Reshaping a minibinder against a Trichuris protein

The target was an ERK-JNK inhib domain containing protein from Trichuris, the whipworm genus, and the sequence used may be just one domain of it.

Target sequence: MLQDVTSLIWLHYWLLLSVNAGDEVSPESVRLESYLITFKEKRKEQKVMLKRLLQMPGDQKHETVVNMLIDAMLPRIENARAVLEESGFIPGMAFPADLRQVDALSILLESTAFFGELALYFPEFVEARWKYNDVRAPFSWSIGFCNSTEFYDENTTELMYLLGQELNLLPRDPLYTNPYRKTTYFEEKEQFSSRQPNEQPDRWLSEEL

Starting binder, 77 residues: MISEEELFKKINDLAYKLFYDSKDDDDNKKFRKEFIEAVEPVKDYNPDKIVDKFLKSNDAKNKDAKEVIYFLLWLYR

Here is the predicted structure of the unmutated complex.
Amino acid sequence: MLQDVTSLIWLHYWLLLSVNAGDEVSPESVRLESYLITFKEKRKEQKVMLKRLLQMPGDQKHETVVNMLIDAMLPRIENARAVLEESGFIPGMAFPADLRQVDALSILLESTAFFGELALYFPEFVEARWKYNDVRAPFSWSIGFCNSTEFYDENTTELMYLLGQELNLLPRDPLYTNPYRKTTYFEEKEQFSSRQPNEQPDRWLSEEL
Amino acid sequence: MISEEELFKKINDLAYKLFYDSKDDDDNKKFRKEFIEAVEPVKDYNPDKIVDKFLKSNDAKNKDAKEVIYFLLWLYR
């Protein structure tokens, strides 16, 4: 009896220890690389949509659209969270094969990145919503979750760091400025489009031109 | 399931309320929710055709609806 329980615990322990990085080209690594191609295409579409939003005339229309996008993302984030929690995915796990988990992860990673751009471009509109827990709690959770997965590329990780400072989720650098505010963005975007800028992650995607 | 024409009319009426007839923040919140709910079924129709119908309209409120529909359809893909 006791020996049988000890043997099961020992077998489970050895199974856990044998879960490590396998070959150089693991199936999990291939799945992540394949997803990151899709993620970069989605990020490119997000930047096009943000440009269209910035070109709409009037702050009231901007605020209405930003609030609309926040409202639409909230139930999707909450549902994706529920799927991952129900299925047992936690940060630190390799990129999953399960299509339900992949779909939920994609919603979180993509929506959180887009929210980050919205919050940096329209900080006053997002701040007005950030006062309320029904917005702050889900997005604060998603930011922490997505960062903890380490699935974000370098440029999106930098975006999340700026976002954390803007929303006071992280201590601000004493010299922190928001480089995405609308006036600065339009001038830099014009130069960026003509120069194929070195800002990640969109360098290989040249679509900004 | 309603016709594409009824869906277009519903979305157009909600876009007007959303951008031009919101009296306060509570009205705007209500109309945002209704608009999101009205656009969600577009994925079950031909979304490009419905968006093209909005694009061909000369009504200014249809232009605003077009932009938000693009954002929502893109978000729901």
């Amino acid at each position: 009896m006791l020996q049988d329980v000890t043997s099961l615990i020992w077998l489970h322990y050895w199974l856990l220890l044998s879960v490590n990085a396998g070959d150089e080209v693991s199936p999990e690594s291939v799945r992540l690389e394949s997803y990151l191609i899709t993620f970069k295409e989605k990020r490119k579409e997000q930047k096009v949509m943000l440009k269209r939003l910035l070109q709409m005339p009037g702050d009231q229309k901007h605020e209405t659209v930003v609030n609309m996008l926040i409202d639409a993302m909230l139930p999707r984030i909450e549902n994706a969270r529920a799927v991952l929690e129900e299925s047992g995915f936690i940060p630190g796990m390799a990129f999953p094969a399960d299509l339900r988990q992949v779909d939920a992860l994609s919603i979180l990673l993509e929506s959180t990145a887009f929210f980050g751009e919205l919050a940096l471009y329209f900080p006053e509109f997002v701040e007005a919503r950030w006062k309320y827990n029904d917005v702050r709690a889900p997005f604060s959770w998603s930011i922490g979750f997505c960062n903890s997965t380490e699935f974000y590329d370098e440029n999106t990780t930098e975006l999340m760091y700026l976002l954390g400072q803007e929303l006071n989720l992280l201590p601000r650098d004493p010299l922190y400025t928001n480089p995405y505010r609308k006036t600065t963005y339009f001038e830099e975007k014009e130069q960026f489009s003509s120069r194929q800028p070195n800002e990640q992650p969109d360098r290989w995607l040249s679509e900004e031109l | 399931m309603i016709s594409e024409e009824e869906l277009f009319k519903k979305i157009n009426d909600l876009a007007y309320k959303l951008f031009y007839d919101s009296k306060d923040d509570d009205d705007n919140k209500k109309f945002r929710k209704e608009f999101i709910e009205a656009v969600e079924p577009v994925k079950d129709y031909n979304p490009d055709k419905i968006v093209d119908k909005f694009l061909k309209s000369n009504d200014a409120k249809n232009k605003d609806a077009k932009e938000v529909i693009y954002f929502l359809l893109w978000l729901y893909r």

The site was mostly helical. Its greasy middle included target residues M49, L53, M56, V65, M68, L69, A72 and M73, with the charged K42, E45, R52, K61, D71 and R76 around it. The binder met it with its first, second and fourth helices.

All structures and effects on binding here were a model's predictions, not measurements. Each variant carried one or more swaps in the binder and was compared with the baseline, the best design up to that point.

The first variant was I36E. On the binder's second helix, I36 had rested against target M68, D71 and A72. Predicted affinity fell sharply. The glutamate found no lasting partner, and the binder shifted, with its R32 leaving target N67 and M68. A negative charge probably suited neither the greasy patch nor the acidic D71.

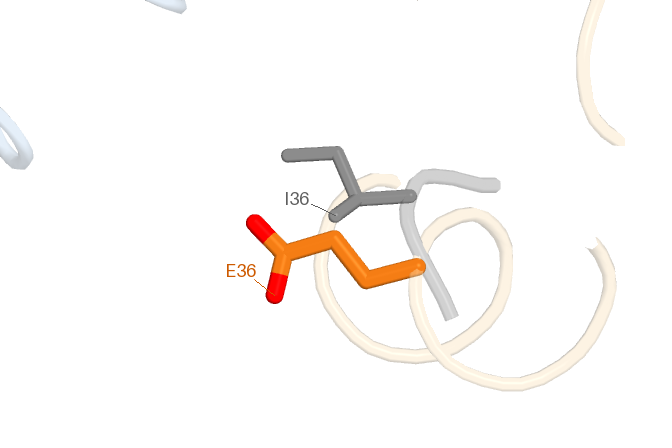
I36E, with the old binder laid onto the new pose, the old side chain gray and the new one orange; target residues, blue in these close-ups, are too distant to be drawn. Only one of the repeated predictions is pictured each time, with dashes for its possible hydrogen bonds; some don't hold up in repeat predictions, and the text doesn't count them.

V68Y changed a fourth-helix valine that touched target M68. The model suggested that it hindered recognition of the target. The tyrosine also reached target M56 and V65, but binder L18 lost M68 and binder R77 lost its salt bridge to target E45. The large ring may have pried neighboring contacts apart.

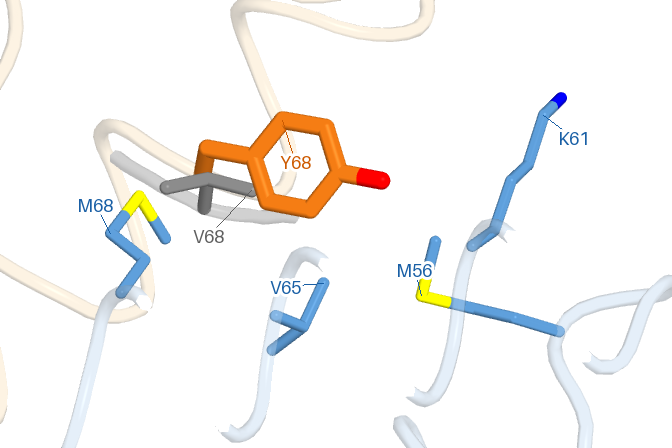
V68Y with target M56, K61, V65 and M68.

L18P/R32E/L75W involved three helices. L18 had touched target T64 and M68, and R32 had lain along N67 and M68 while pairing with D71. L75 had sat against target A72 and M73, with a backbone hydrogen bond to R76. The combination was likely a major setback, and the model could not place the binder reliably. A helix-breaking proline, a reversed charge and added bulk were all plausible causes.

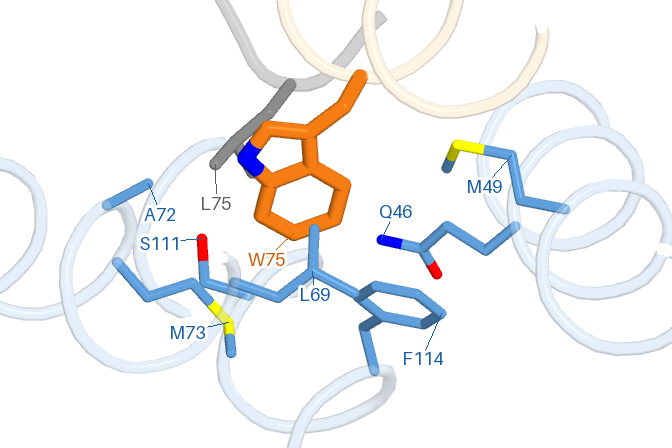
L75W among target residues including M49, L69, A72, M73 and F114.

E67N/L75M/R77L revisited L75, along with E67, which paired with target R52 and touched M56, and the terminal R77, which paired with target E45 near K42. The predicted outcome for binding was essentially no change. Both salt bridges disappeared, and binder W74 lost several contacts. The methionine kept target A72 and M73 and added L69, while binder F71 gained target M56. Either the salt bridges were worth little or the new packing offset their loss.

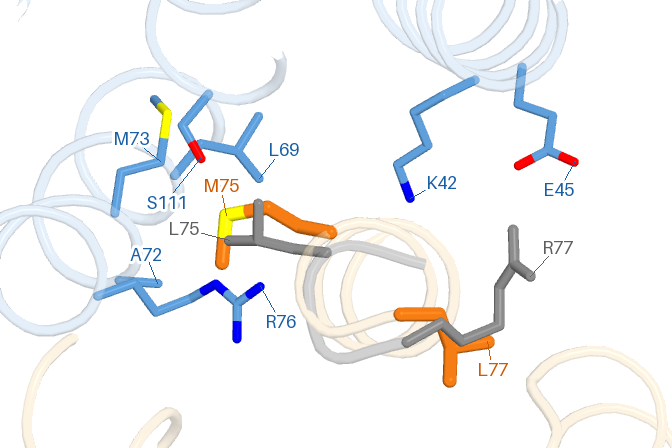
L75M and R77L with target residues including K42, E45, L69, A72 and M73.

L18V shortened the first-helix leucine that lay on target T64 and M68. Predicted affinity stayed about the same. The valine only grazed those residues, suggesting that close packing here was dispensable.

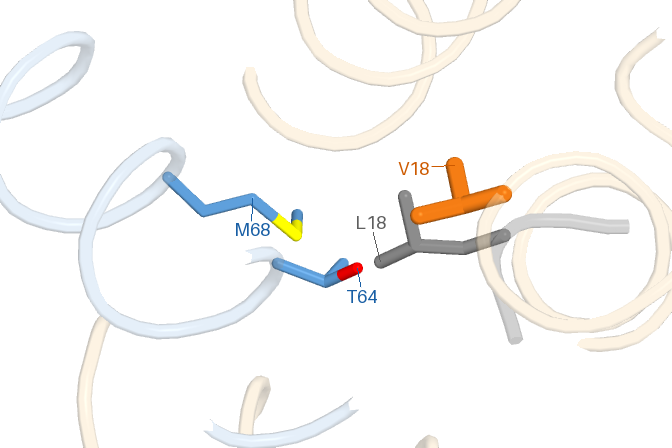
L18V beside target T64 and M68.

R32H/D64L/L75R replaced the binder's partners for target D71 and K61, respectively, and the leucine on target A72 and M73. The model suggested that this severely hindered recognition, and it found no dependable arrangement for the pair. Removing two salt bridges while putting a charge into a greasy spot could explain that, though no one swap could be blamed.

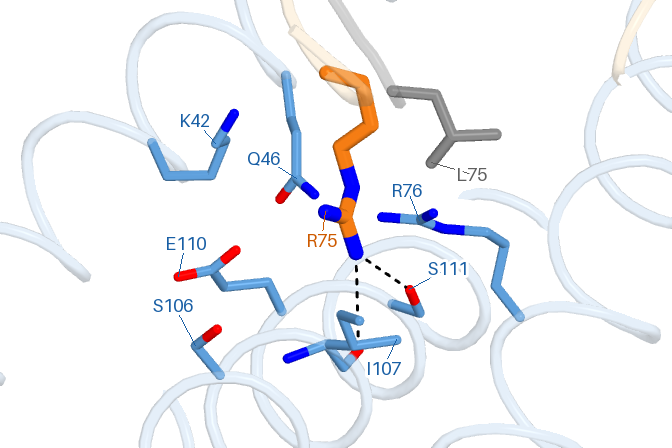
L75R with target residues including K42, Q46, R76 and E110.

Y70V replaced a fourth-helix tyrosine that leaned on target R52. It was likely an improvement, and it became the baseline. The valine touched target M49 instead, and binder F19 gained target M56. The benefit may have come from engaging these methionines, whose flexible, nonpolar side chains pack readily against hydrophobic partners.

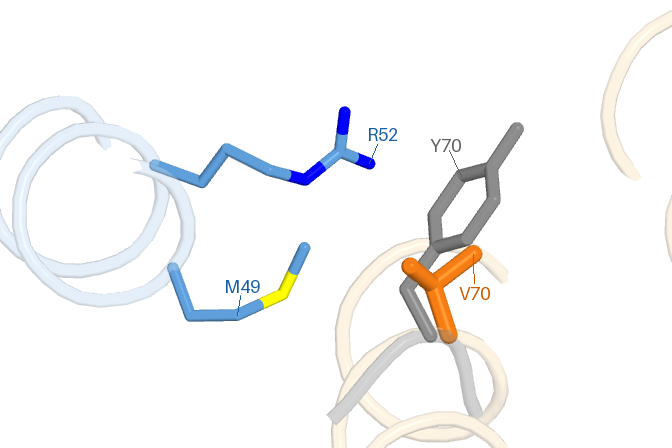
Y70V with target M49 and R52.

S57E altered a binder loop serine with no lasting hold on the target. The predicted outcome for binding was a steep decline, with no trustworthy placement of the binder. The contacts did not explain this, although the serine may have helped shape its loop.

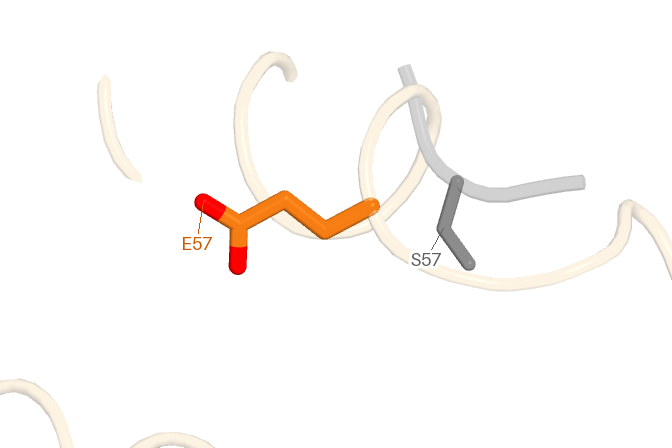
S57E, with the variant laid onto the earlier design's pose and no target residue near enough to draw.

Y20L/F71I/L75D came next. In the baseline, Y20 hydrogen-bonded to target K61, F71 nestled among target M49, R52, L53 and V65, and L75 touched target A72 and M73. Predicted affinity dropped a long way. The new L20 made no steady contact, and I71 traded target V65 for L69. The aspartate left its greasy patch to form salt bridges with target K42 and R76. These apparently could not repay the combined losses.

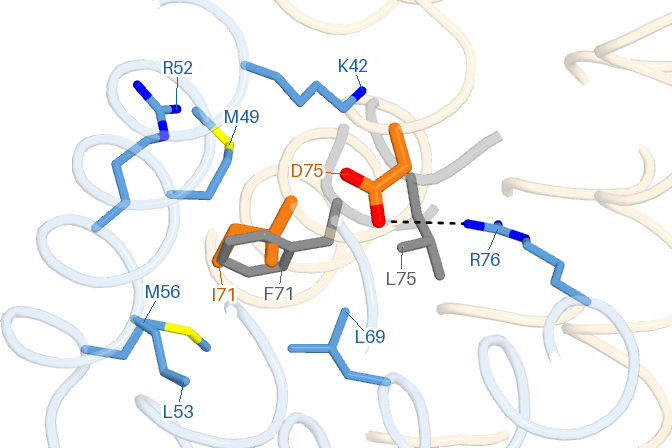
F71I and L75D with target K42, M49, R52, L53, M56, L69 and R76.

I69V/V70W/W74K fell entirely in the fourth helix. I69 had no regular target contact, V70 touched target M49, and W74 spread across target K42, E45, Q46, M49 and F114. The model suggested that the trio enhanced recognition, so it became the baseline. V69 stayed out of the interface, W70 covered both target M49 and R52, and K74 kept only M49 and a backbone hydrogen bond to K42. Binder F71 gained target M56, and binder L75 gained target F114. Moving the tryptophan one helical turn may have improved the fit, but the credit could not be divided among the swaps.

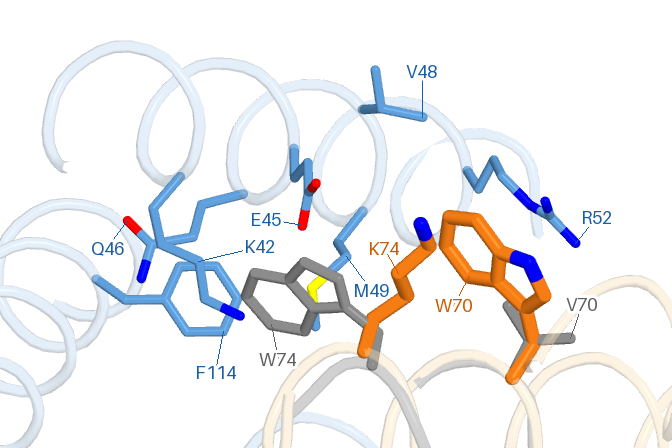
V70W and W74K with target K42, E45, Q46, V48, M49, R52 and F114.

I36V trimmed one carbon from the isoleucine on target M68, D71 and A72. It was likely a setback. The valine merely brushed M68. Together with I36E, this suggested that the position needed both a nonpolar side chain and enough reach.

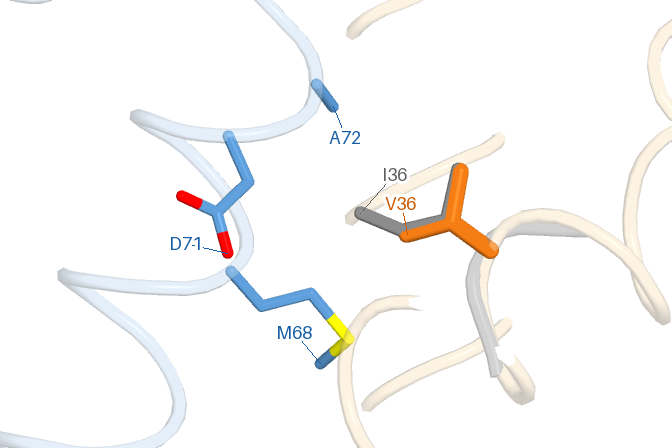
I36V with target M68, D71 and A72.

E67I/L72M/R77I changed the glutamate on target R52 and M56, a leucine on target M68, and the terminal arginine, which by then only skimmed target K42. The predicted outcome for binding was a large decline. I67 kept M56 without the salt bridge, M72 added target A72, I77 remained marginal, and binder F19 lost target M56. The missing bridge may have mattered, but an earlier variant containing E67N had tolerated that loss, so the cause remained unclear.

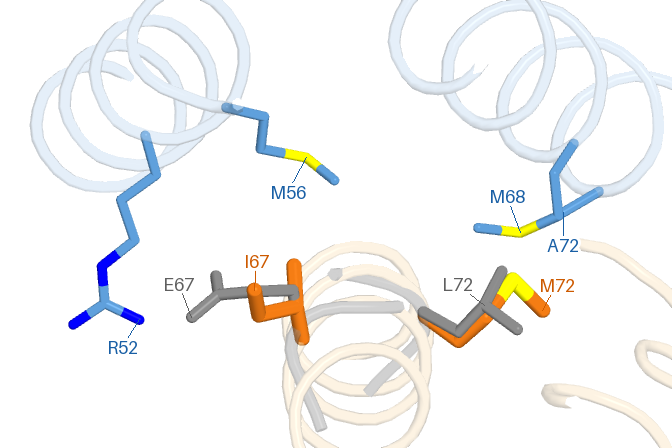
E67I and L72M with target R52, M56, M68 and A72.

L75V shrank the leucine that now touched target A72, M73 and F114. Predicted affinity held roughly steady. The valine made only light contacts, and binder F71 slipped off target M56. The pocket seemed to accept some variation in size among nonpolar side chains.

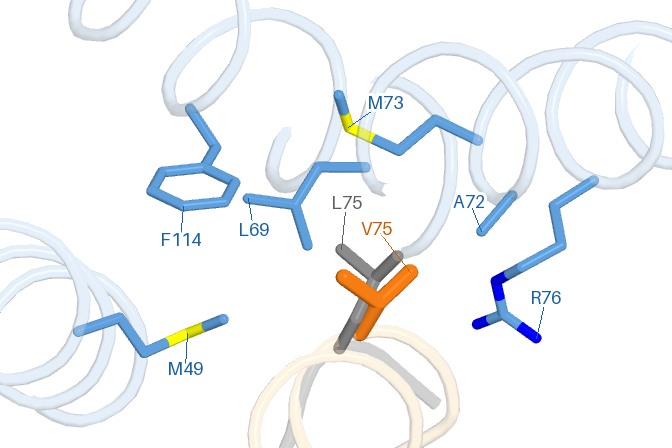
L75V with target M49, L69, A72, M73, R76 and F114.

L73A cut back a fourth-helix leucine that did not regularly meet the target. The model suggested that it hindered recognition. The alanine stayed out of contact too, and binder L75 even gained target L69. The interface offered no explanation, but the leucine may have supported the binder's own fold.

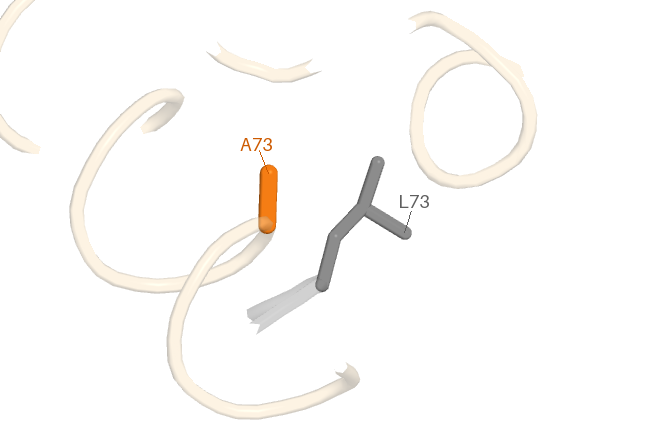
L73A, with no target residue close enough to appear.

D59K reversed the charge of a binder loop residue with no steady target partner. It was likely a wash. The lysine found no partner either, which probably explained the indifference. Binder F19 lost target M56 but gained a backbone hydrogen bond with Q60.

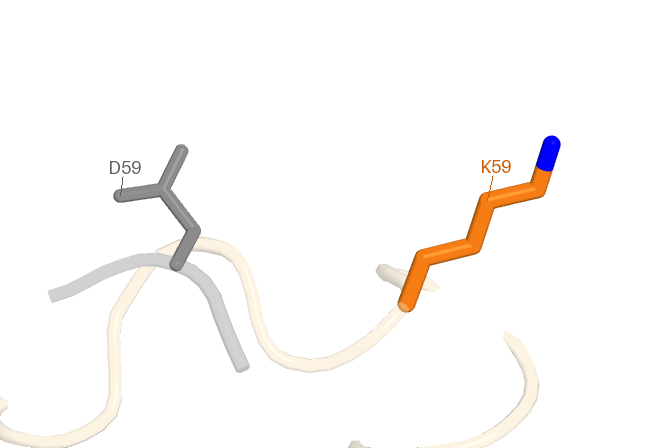
D59K, with the old binder laid onto the new pose and no target residue in drawing range.

L18P/F19N/Y20H rewrote a stretch of the first helix. L18 had touched target T64 and M68, F19 had covered M56, K61, T64 and V65, and Y20 had hydrogen-bonded to K61. The predicted outcome for binding was a heavy decline. None of the replacements held on to the target, and binder F35 lost target M68. Proline may have distorted the helix while asparagine removed a broad nonpolar surface, but their effects were not separated.

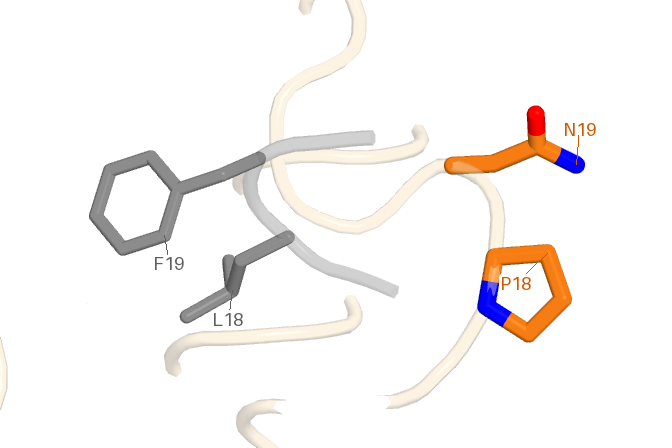
L18P and F19N, with the old binder laid onto the new pose and no target residue near enough to show.

The best design overall came from Y70V followed by I69V/V70W/W74K, for a net change of I69V/Y70W/W74K. It was predicted to bind far better than the start, with a confidently modelled interface.

Final binder: MISEEELFKKINDLAYKLFYDSKDDDDNKKFRKEFIEAVEPVKDYNPDKIVDKFLKSNDAKNKDAKEVVWFLLKLYR

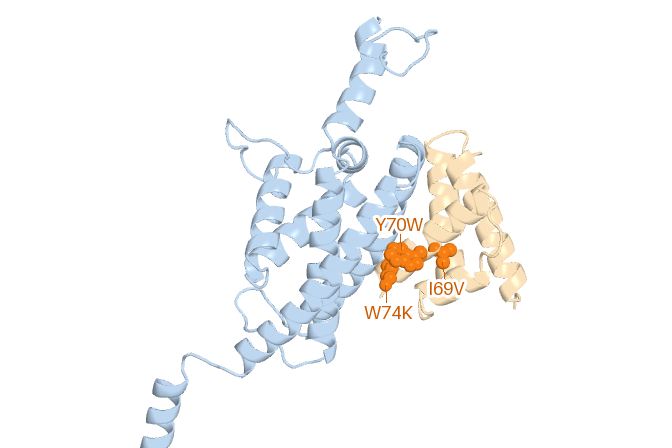
The final complex, with the target pale blue, the binder pale orange and the side chains that differ from the start as orange spheres.

The predictions favored a binder that covered the target's methionines with well-fitted nonpolar side chains. Around target M68, that meant isoleucine at binder position 36 and a compact valine at 68, supported by F35 and L72. Toward target M49 and M56, the best design used aromatic F19, W70 and F71, with lysine at 74, though none of these was tested alone. Binder positions 18 and 75 accepted valine as well as leucine. At the rim, binder R32, D64 and E67 paired with target D71, K61 and R52, and binder Y20 hydrogen-bonded to K61, although their individual worth was unresolved.

The predictions argued against shortening or charging binder position 36, putting a large ring at 68, and making the S57E or L73A swaps away from the interface. Proline at 18 and a charge or tryptophan at 75 also looked risky, but they appeared only in combination with other swaps.